The target is an AsnC family transcriptional regulator from Ignicoccus, possibly a single domain of it.

Target sequence: MARVYLLIKTESGMEEKVYQALKGLDYVSRVDIVTGPYDVIAIFEADSLSKIEDYILNKVRKSEGIRETTTLIALTA

Starting nanobody (the binder), numbered sequentially along the chain: QVQLQESGGGLVQAGDSLRLSCAASGRTDSINAMGWFRQAPGKEREFVAASGSGPYYADSVKGRFTISRNNAKNTVYLQMNSLKPEDTAVYYCVAALSLLLIVLNPDGAAPYWGQGTQVTVSS

Modelled complex:
């Protein structure tokens, strides 16, 4: 089991669009619009880290409205 | 602690090939991705290629450079073909738990870095 937290800063006004785009994706176990220095947090879970890597790099990274991401990999998963 | 040792750099002419190697030693059980960045004088460090679950390339090197790994030796290779003067740079090996850390967060504390090897391509 692998878990990755993506902390996302969106383009201005794009929080809801990014949230809706992410909540329908494979491997996403939770997504929230949040307060603080980030706008959206998404949690990815899969049976291997490599599945999450491939998916994020090829599909999520290119999503409209994402300005910046910070990646946290759970070591306790 | 992970230590990275690059080799294979040098001076070549445009159109030539070079193969870079980088061997990881130490606590390599925390390494699932390895790759390369480069930095030309006066420019920002830029991503070149990395291998994790599969290969991932910068657009500027696709079709000319090939990344591969020997997992038994904890070694990553960069085959550089059709070299151009603009490929001149110090090439840094990088290693991390995940390809994500290399590609998305290279400036963080998680990736390990080598000391670099010079590649010079003369016209």
């Amino acid at each position: 089991m692998a878990r990755v937290y993506l902390l996302i800063k969106t383009e201005s006004g794009m929080e809801e669009k990014v949230y809706q785009a992410l909540k329908g994706l494979d491997y996403v176990s939770r997504v929230d619009i949040v307060t603080g220095p980030y706008d959206v947090i998404a949690i990815f879970e899969a049976d291997s880290l490599s599945k999450i890597e491939d998916y994020i790099l090829n599909k999520v990274r290119k999503s409209e409205g994402i300005r910046e991401t910070t990646t946290l990999i759970a070591l306790t998963a | 602690q992970v230590q990275l040792q690059e080799s294979g750099g040098g001076l070549v002419q445009a159109g030539d090939s070079l193969r870079l190697s980088c061997a990881a030693s130490g606590r390599t059980d925390s390494i699932n991705a390895m790759g390369w960045f480069r930095q030309a004088p006066g420019k920002e460090r830029e991503f070149v290629a990395a291998s994790g679950s599969g290969p991932y390339y910068a657009d500027s090197v696709k079709g000319r450079f090939t990344i591969s790994r020997n997992n038994a030796k904890n070694t990553v290779y960069l085959q550089m073909n059709s070299l151009k003067p603009e490929d001149t740079a110090v090439y840094y090996c990088v290693a991390a738990l995940s390809l994500l850390l290399i590609v998305l967060n290279p400036d963080g504390a998680a990736p390990y870095w080598g000391q670099g090897t010079q590649v010079t391509v003369s016209s």

Nothing here is measured in a lab: the structures are predicted, and every effect is judged by computation.

## Variant 1: L100F

With L100F in the binder's CDR3, the modelled interface deteriorates. The leucine nestles between the target's helix residues E53, I56 and L57 and its strand residues V4 and T71. With phenylalanine, the nanobody has no reliable placement. Both side chains are hydrophobic, so the likely problem is shape: a flat, rigid ring may not fit where a branched leucine does.

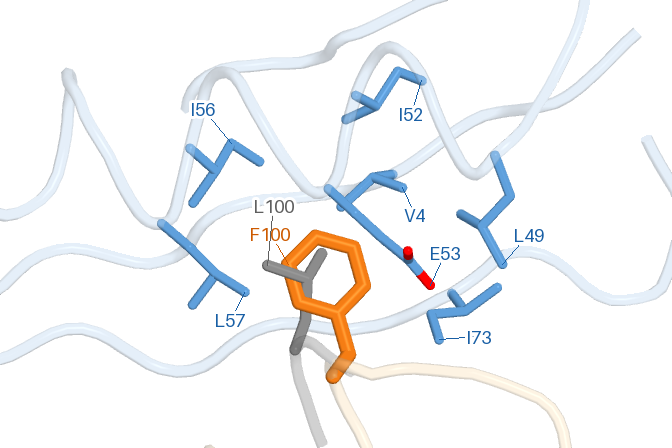
L100F near target V4, E53, I56 and L57, with the old side chain in gray, the new one in orange and target residues in blue. Only one of the repeated predictions is pictured each time, with dashes for its possible hydrogen bonds; the discussion ignores those that don't recur across predictions.

## Variant 2: L97Y

The CDR3 swap L97Y ranks higher than the starting design and becomes the running best. The leucine only grazes target L49, E53, I73 and L75, whereas the tyrosine rests against I73 and L75. Its longer, broader side chain probably covers a hydrophobic patch that leucine hardly reaches. Elsewhere, binder N105 gains a hydrogen bond to the backbone of target T69, and binder S53 loses contact with target S50.

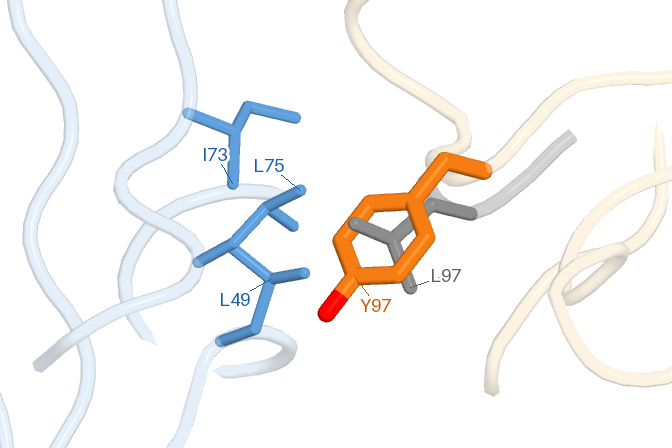
L97Y beside target L49, I73 and L75.

## Variant 3: N105D

N105D, further along CDR3, is expected to enhance affinity and joins L97Y in the running best. The asparagine lies against target T70 and hydrogen-bonds to the backbone of T69 and to both the backbone and side chain of T71. Aspartate keeps the T70 contact and both bonds to T71, and also packs against T71, but gives up the T69 backbone bond. Its carboxylate, similar in size to the amide, may be a better acceptor for the backbone NH and hydroxyl groups along this strand.

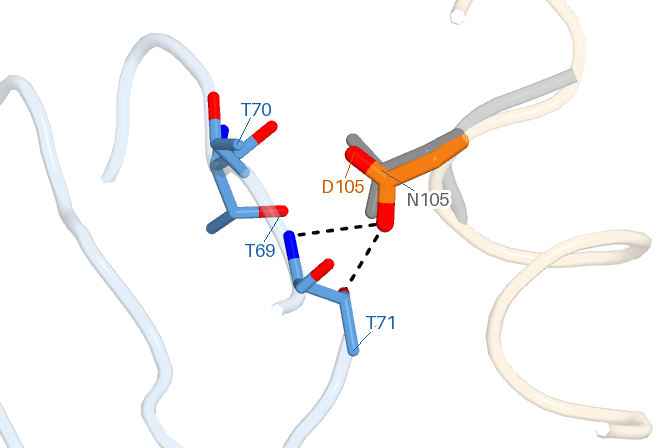
N105D with target T69, T70 and T71.

## Variant 4: L104I

L104I in CDR3 ranks far lower than the running best. Leucine touches both L57 and R61 on the target helix, while isoleucine keeps only R61. In CDR2, binder Y56 also trades its hydrogen bond to target R61 for one to D54. The two side chains are isomers, which suggests that geometry matters: branching closer to the backbone may leave isoleucine unable to lie against L57.

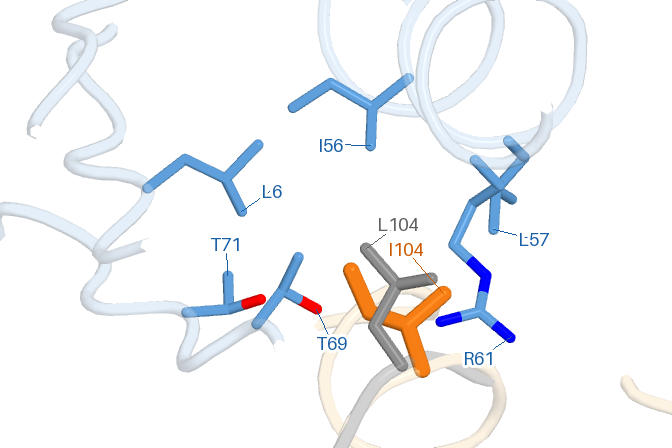
L104I among target residues including I56, L57, R61 and T69.

## Variant 5: L100Y

The binder carrying L100Y is expected to be much weaker. Leucine's packing with target V4, E53, I56, L57 and T71 gives way to a complex that cannot be modelled with confidence. As with phenylalanine, the ring is probably a poor fit, and tyrosine adds a hydroxyl that would be costly to bury in a mostly nonpolar pocket.

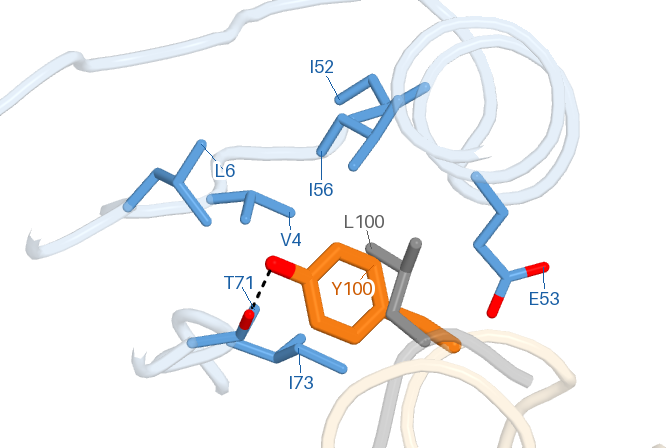
L100Y near target V4, L6, I56, T71 and I73.

## Variant 6: G108E

The modelled interface deteriorates with G108E in CDR3. Neither glycine nor glutamate makes a lasting contact with the target, so the contacts do not explain the result. One possibility is that another negative charge close to binder D105 and D107 is unfavorable for the loop.

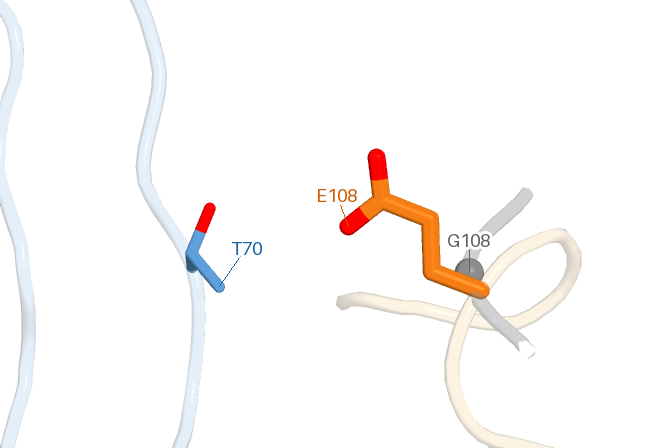
G108E with target T70.

## Variant 7: D105H

D105H is expected to reduce affinity sharply. Like aspartate, histidine packs against target T70 and T71 and hydrogen-bonds to the backbone and side chain of T71. The differences lie elsewhere: binder S53 gains a bond to target D54, binder Y97 reaches target L49, and binder Y56 loses its bond to target R61. These shifts do not clearly account for so large a drop. The ring is bulkier and lacks the negative charge, so it may make the same contacts less favorably.

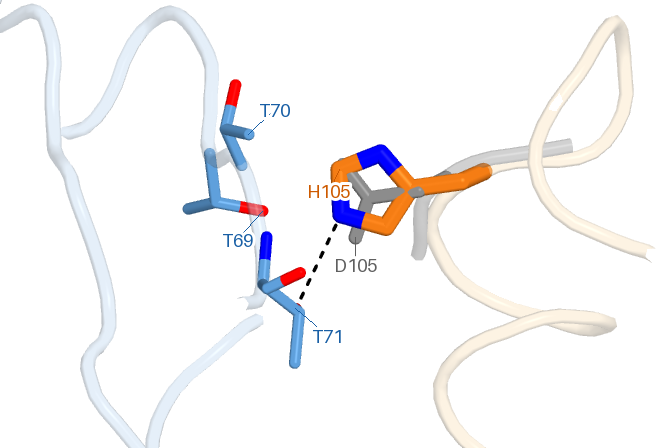
D105H alongside target T69, T70 and T71.

## Variant 8: L104S

Under L104S, the modelled interface deteriorates badly. Serine forms a hydrogen bond to target R61 but gives up leucine's packing against L57 and R61, and binder Y56 loses its own bond to R61. An exposed polar contact appears to be poor compensation for the lost hydrophobic cover on the helix.

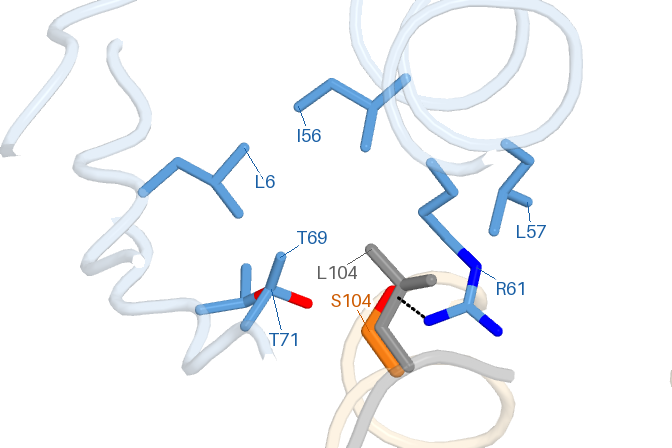
L104S near target L57, R61, T69 and T71.

## Variant 9: L99K

The CDR3 swap L99K ranks far below the running best. Binder L99 hydrogen-bonds to target E53 through its backbone and lays its side chain on target L57. Lysine leaves the binding position uncertain. Although a positive charge could in principle pair with E53, this position seems to need a nonpolar partner for L57.

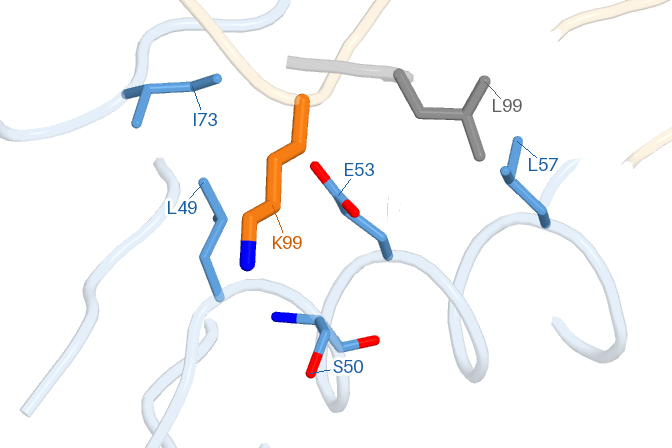
L99K laid onto the earlier design's pose, with target L49, S50, E53, L57 and I73.

## Variant 10: S98N

S98N, also in CDR3, is expected to make a far weaker binder. The serine hydrogen-bonds to target E53, and with asparagine no dependable arrangement of the complex emerges. An amide can donate hydrogen bonds too, but it is larger and holds its donor farther out, which may not suit such a close approach to the helix.

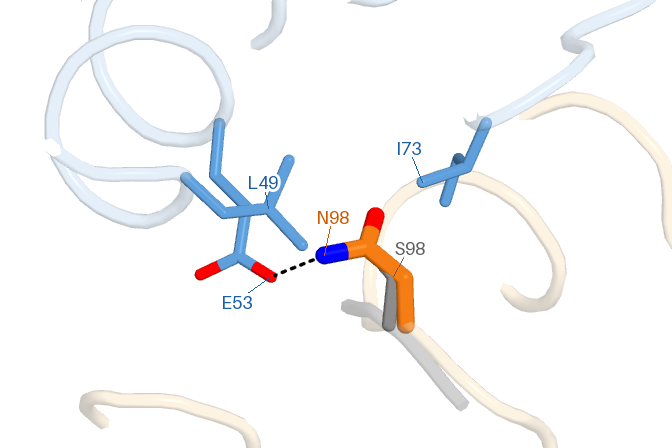
S98N with target L49, E53 and I73.

## Variant 11: S98L

S98L likewise ranks much lower. Leucine cannot supply serine's side-chain hydrogen bond to target E53, and the model again fails to settle on a pose. Taken with asparagine, this suggests that binder position 98 needs a small side chain, probably with its hydroxyl, despite the hydrophobic target residues L49 and I73 nearby.

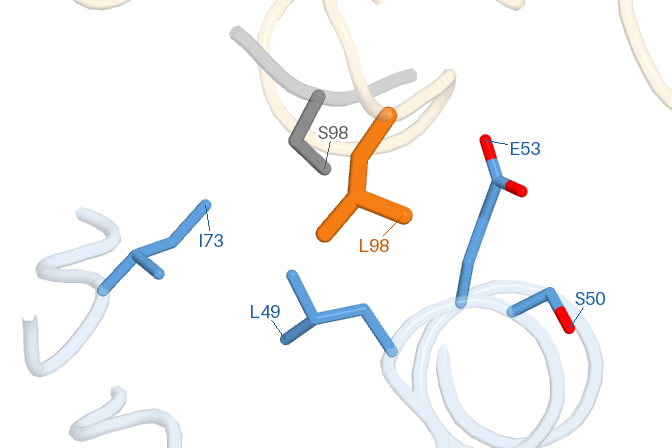
S98L near target L49, S50, E53 and I73.

## Variant 12: L104W

L104W is expected to reduce affinity greatly. Where leucine sits against target L57 and R61, tryptophan yields no trustworthy docking, perhaps because its double ring is too large. With an isomer, a small polar residue and a large aromatic all faring poorly, leucine's particular size and shape seem to matter here.

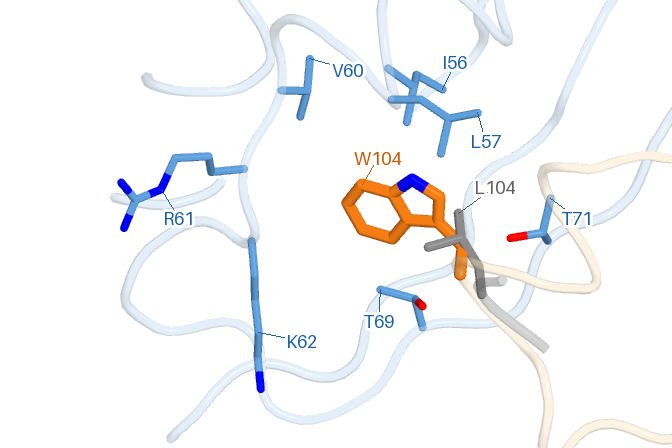
L104W amid target residues including I56, L57, V60 and R61.

## Variant 13: G108T

With G108T the modelled interface improves, and the swap is carried into the running best beside L97Y and N105D. Threonine, like glycine, has no persistent target contact, so any explanation is indirect. It may limit the flexibility of CDR3 without bringing the charge that glutamate does at the same position.

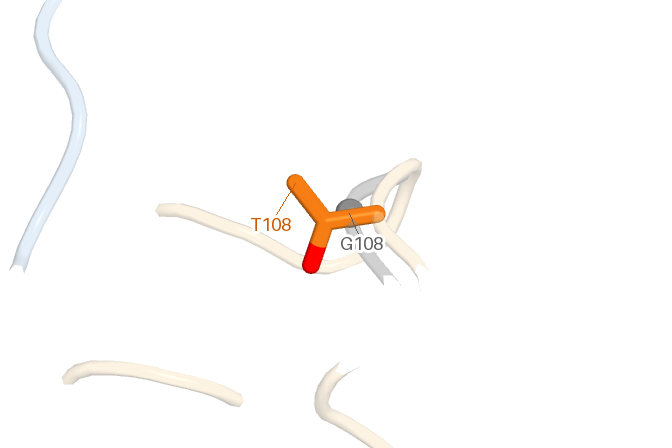
G108T, with no target residue close enough to be drawn.

## Variant 14: L99R

The modelled interface deteriorates severely with L99R. Leucine's contact with target L57 and its backbone bond to E53 are replaced by a binding mode too uncertain to interpret. Arginine thus echoes lysine, supporting the inference that a long, positively charged side chain cannot stand in for hydrophobic packing here, even beside the target's acidic E53 and D54.

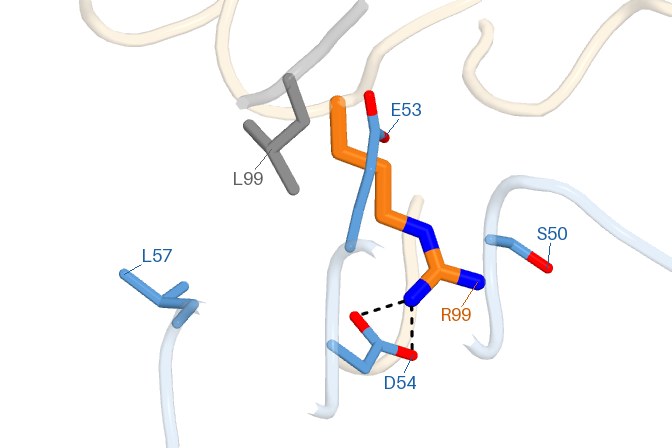
L99R with target S50, E53, D54 and L57.

## Variant 15: D107P

D107P in CDR3 is expected to give a stronger binder and is added to the running best. Neither residue holds a steady contact with the target, yet the interface shifts. Binder S53 and Y56 gain hydrogen bonds to target D54, and binder Y97 adds packing against target L49. Meanwhile, binder Y56, L100 and L101 lose their contacts with target R61, V4 and T71, respectively. Proline restricts the backbone and the swap removes a charge, either of which might help the loop adopt its bound shape.

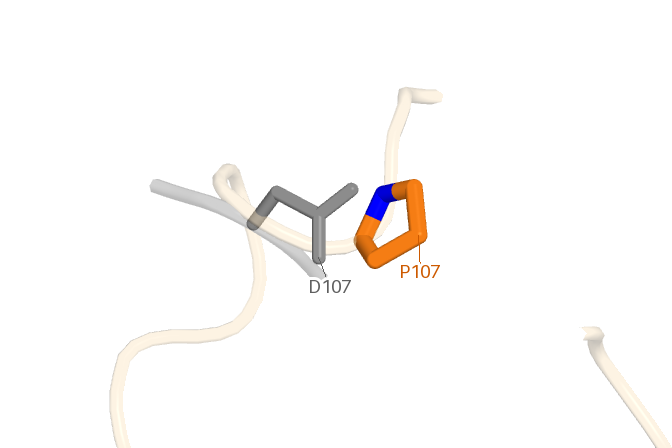
D107P, with no target residue near enough to be shown.

## Variant 16: D105T

D105T ranks far lower than the running best. At this stage the aspartate hydrogen-bonds to target T69 and T71, including the T71 backbone, and packs against T70 and T71. Threonine has only a backbone-to-backbone bond with T69. Binder L100 regains target V4 and forms a backbone bond to T71, and binder L101 touches T71 again, but binder V103 and L104 both lose target R61. The shorter, uncharged side chain probably cannot reproduce aspartate's hold on the strand.

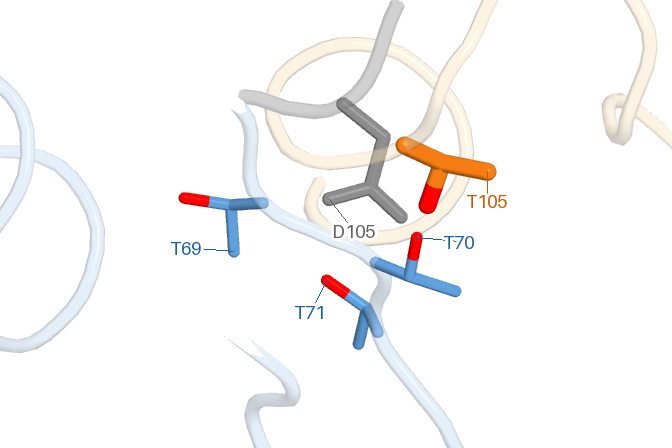
D105T next to target T69, T70 and T71.

## The final design

The best design overall combines L97Y, N105D, D107P and G108T. It ranks far higher than the starting nanobody, and its interface is predicted with confidence.

Final sequence: QVQLQESGGGLVQAGDSLRLSCAASGRTDSINAMGWFRQAPGKEREFVAASGSGPYYADSVKGRFTISRNNAKNTVYLQMNSLKPEDTAVYYCVAAYSLLLIVLDPPTAAPYWGQGTQVTVSS

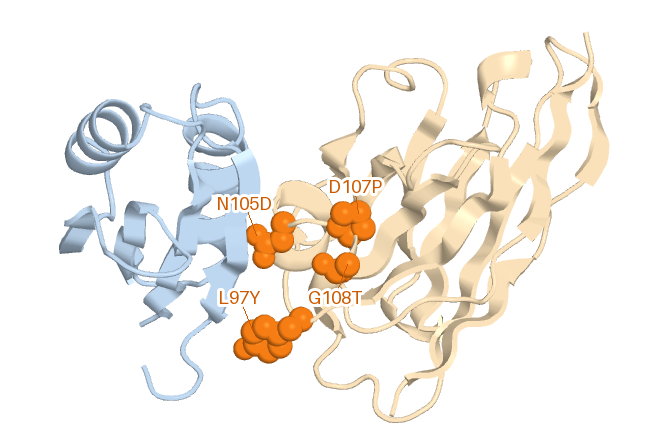
The whole final complex, with the target in pale blue, the binder in pale orange and the side chains that differ from the start as orange spheres.

## What the target wants

The predictions favor a CDR3 that spans the target's helix and neighboring strands with closely fitted hydrophobic side chains. Binder L100 sits among target E53, I56, L57 and T71, binder L99 and V103 cover target L57, and binder L104 lies against target R61 and T69. Leucine is preferred over every alternative tried at 99, 100 and 104, while at 97 a larger tyrosine suits the patch formed by target L49, I73 and L75.

The favored polar anchors are compact: binder S98 for target E53, and binder D105 for target T69 and T71. From CDR2, S53 and Y56 add hydrogen bonds to target D54. Just outside the interface, the models prefer proline at binder position 107 and threonine at 108, possibly because they steady the loop.

The predictions argue against aromatic rings at binder position 100, positive charges at 99, larger side chains at 98, and isoleucine, serine or tryptophan at 104. They also disfavor histidine or threonine at 105 and glutamate at 108.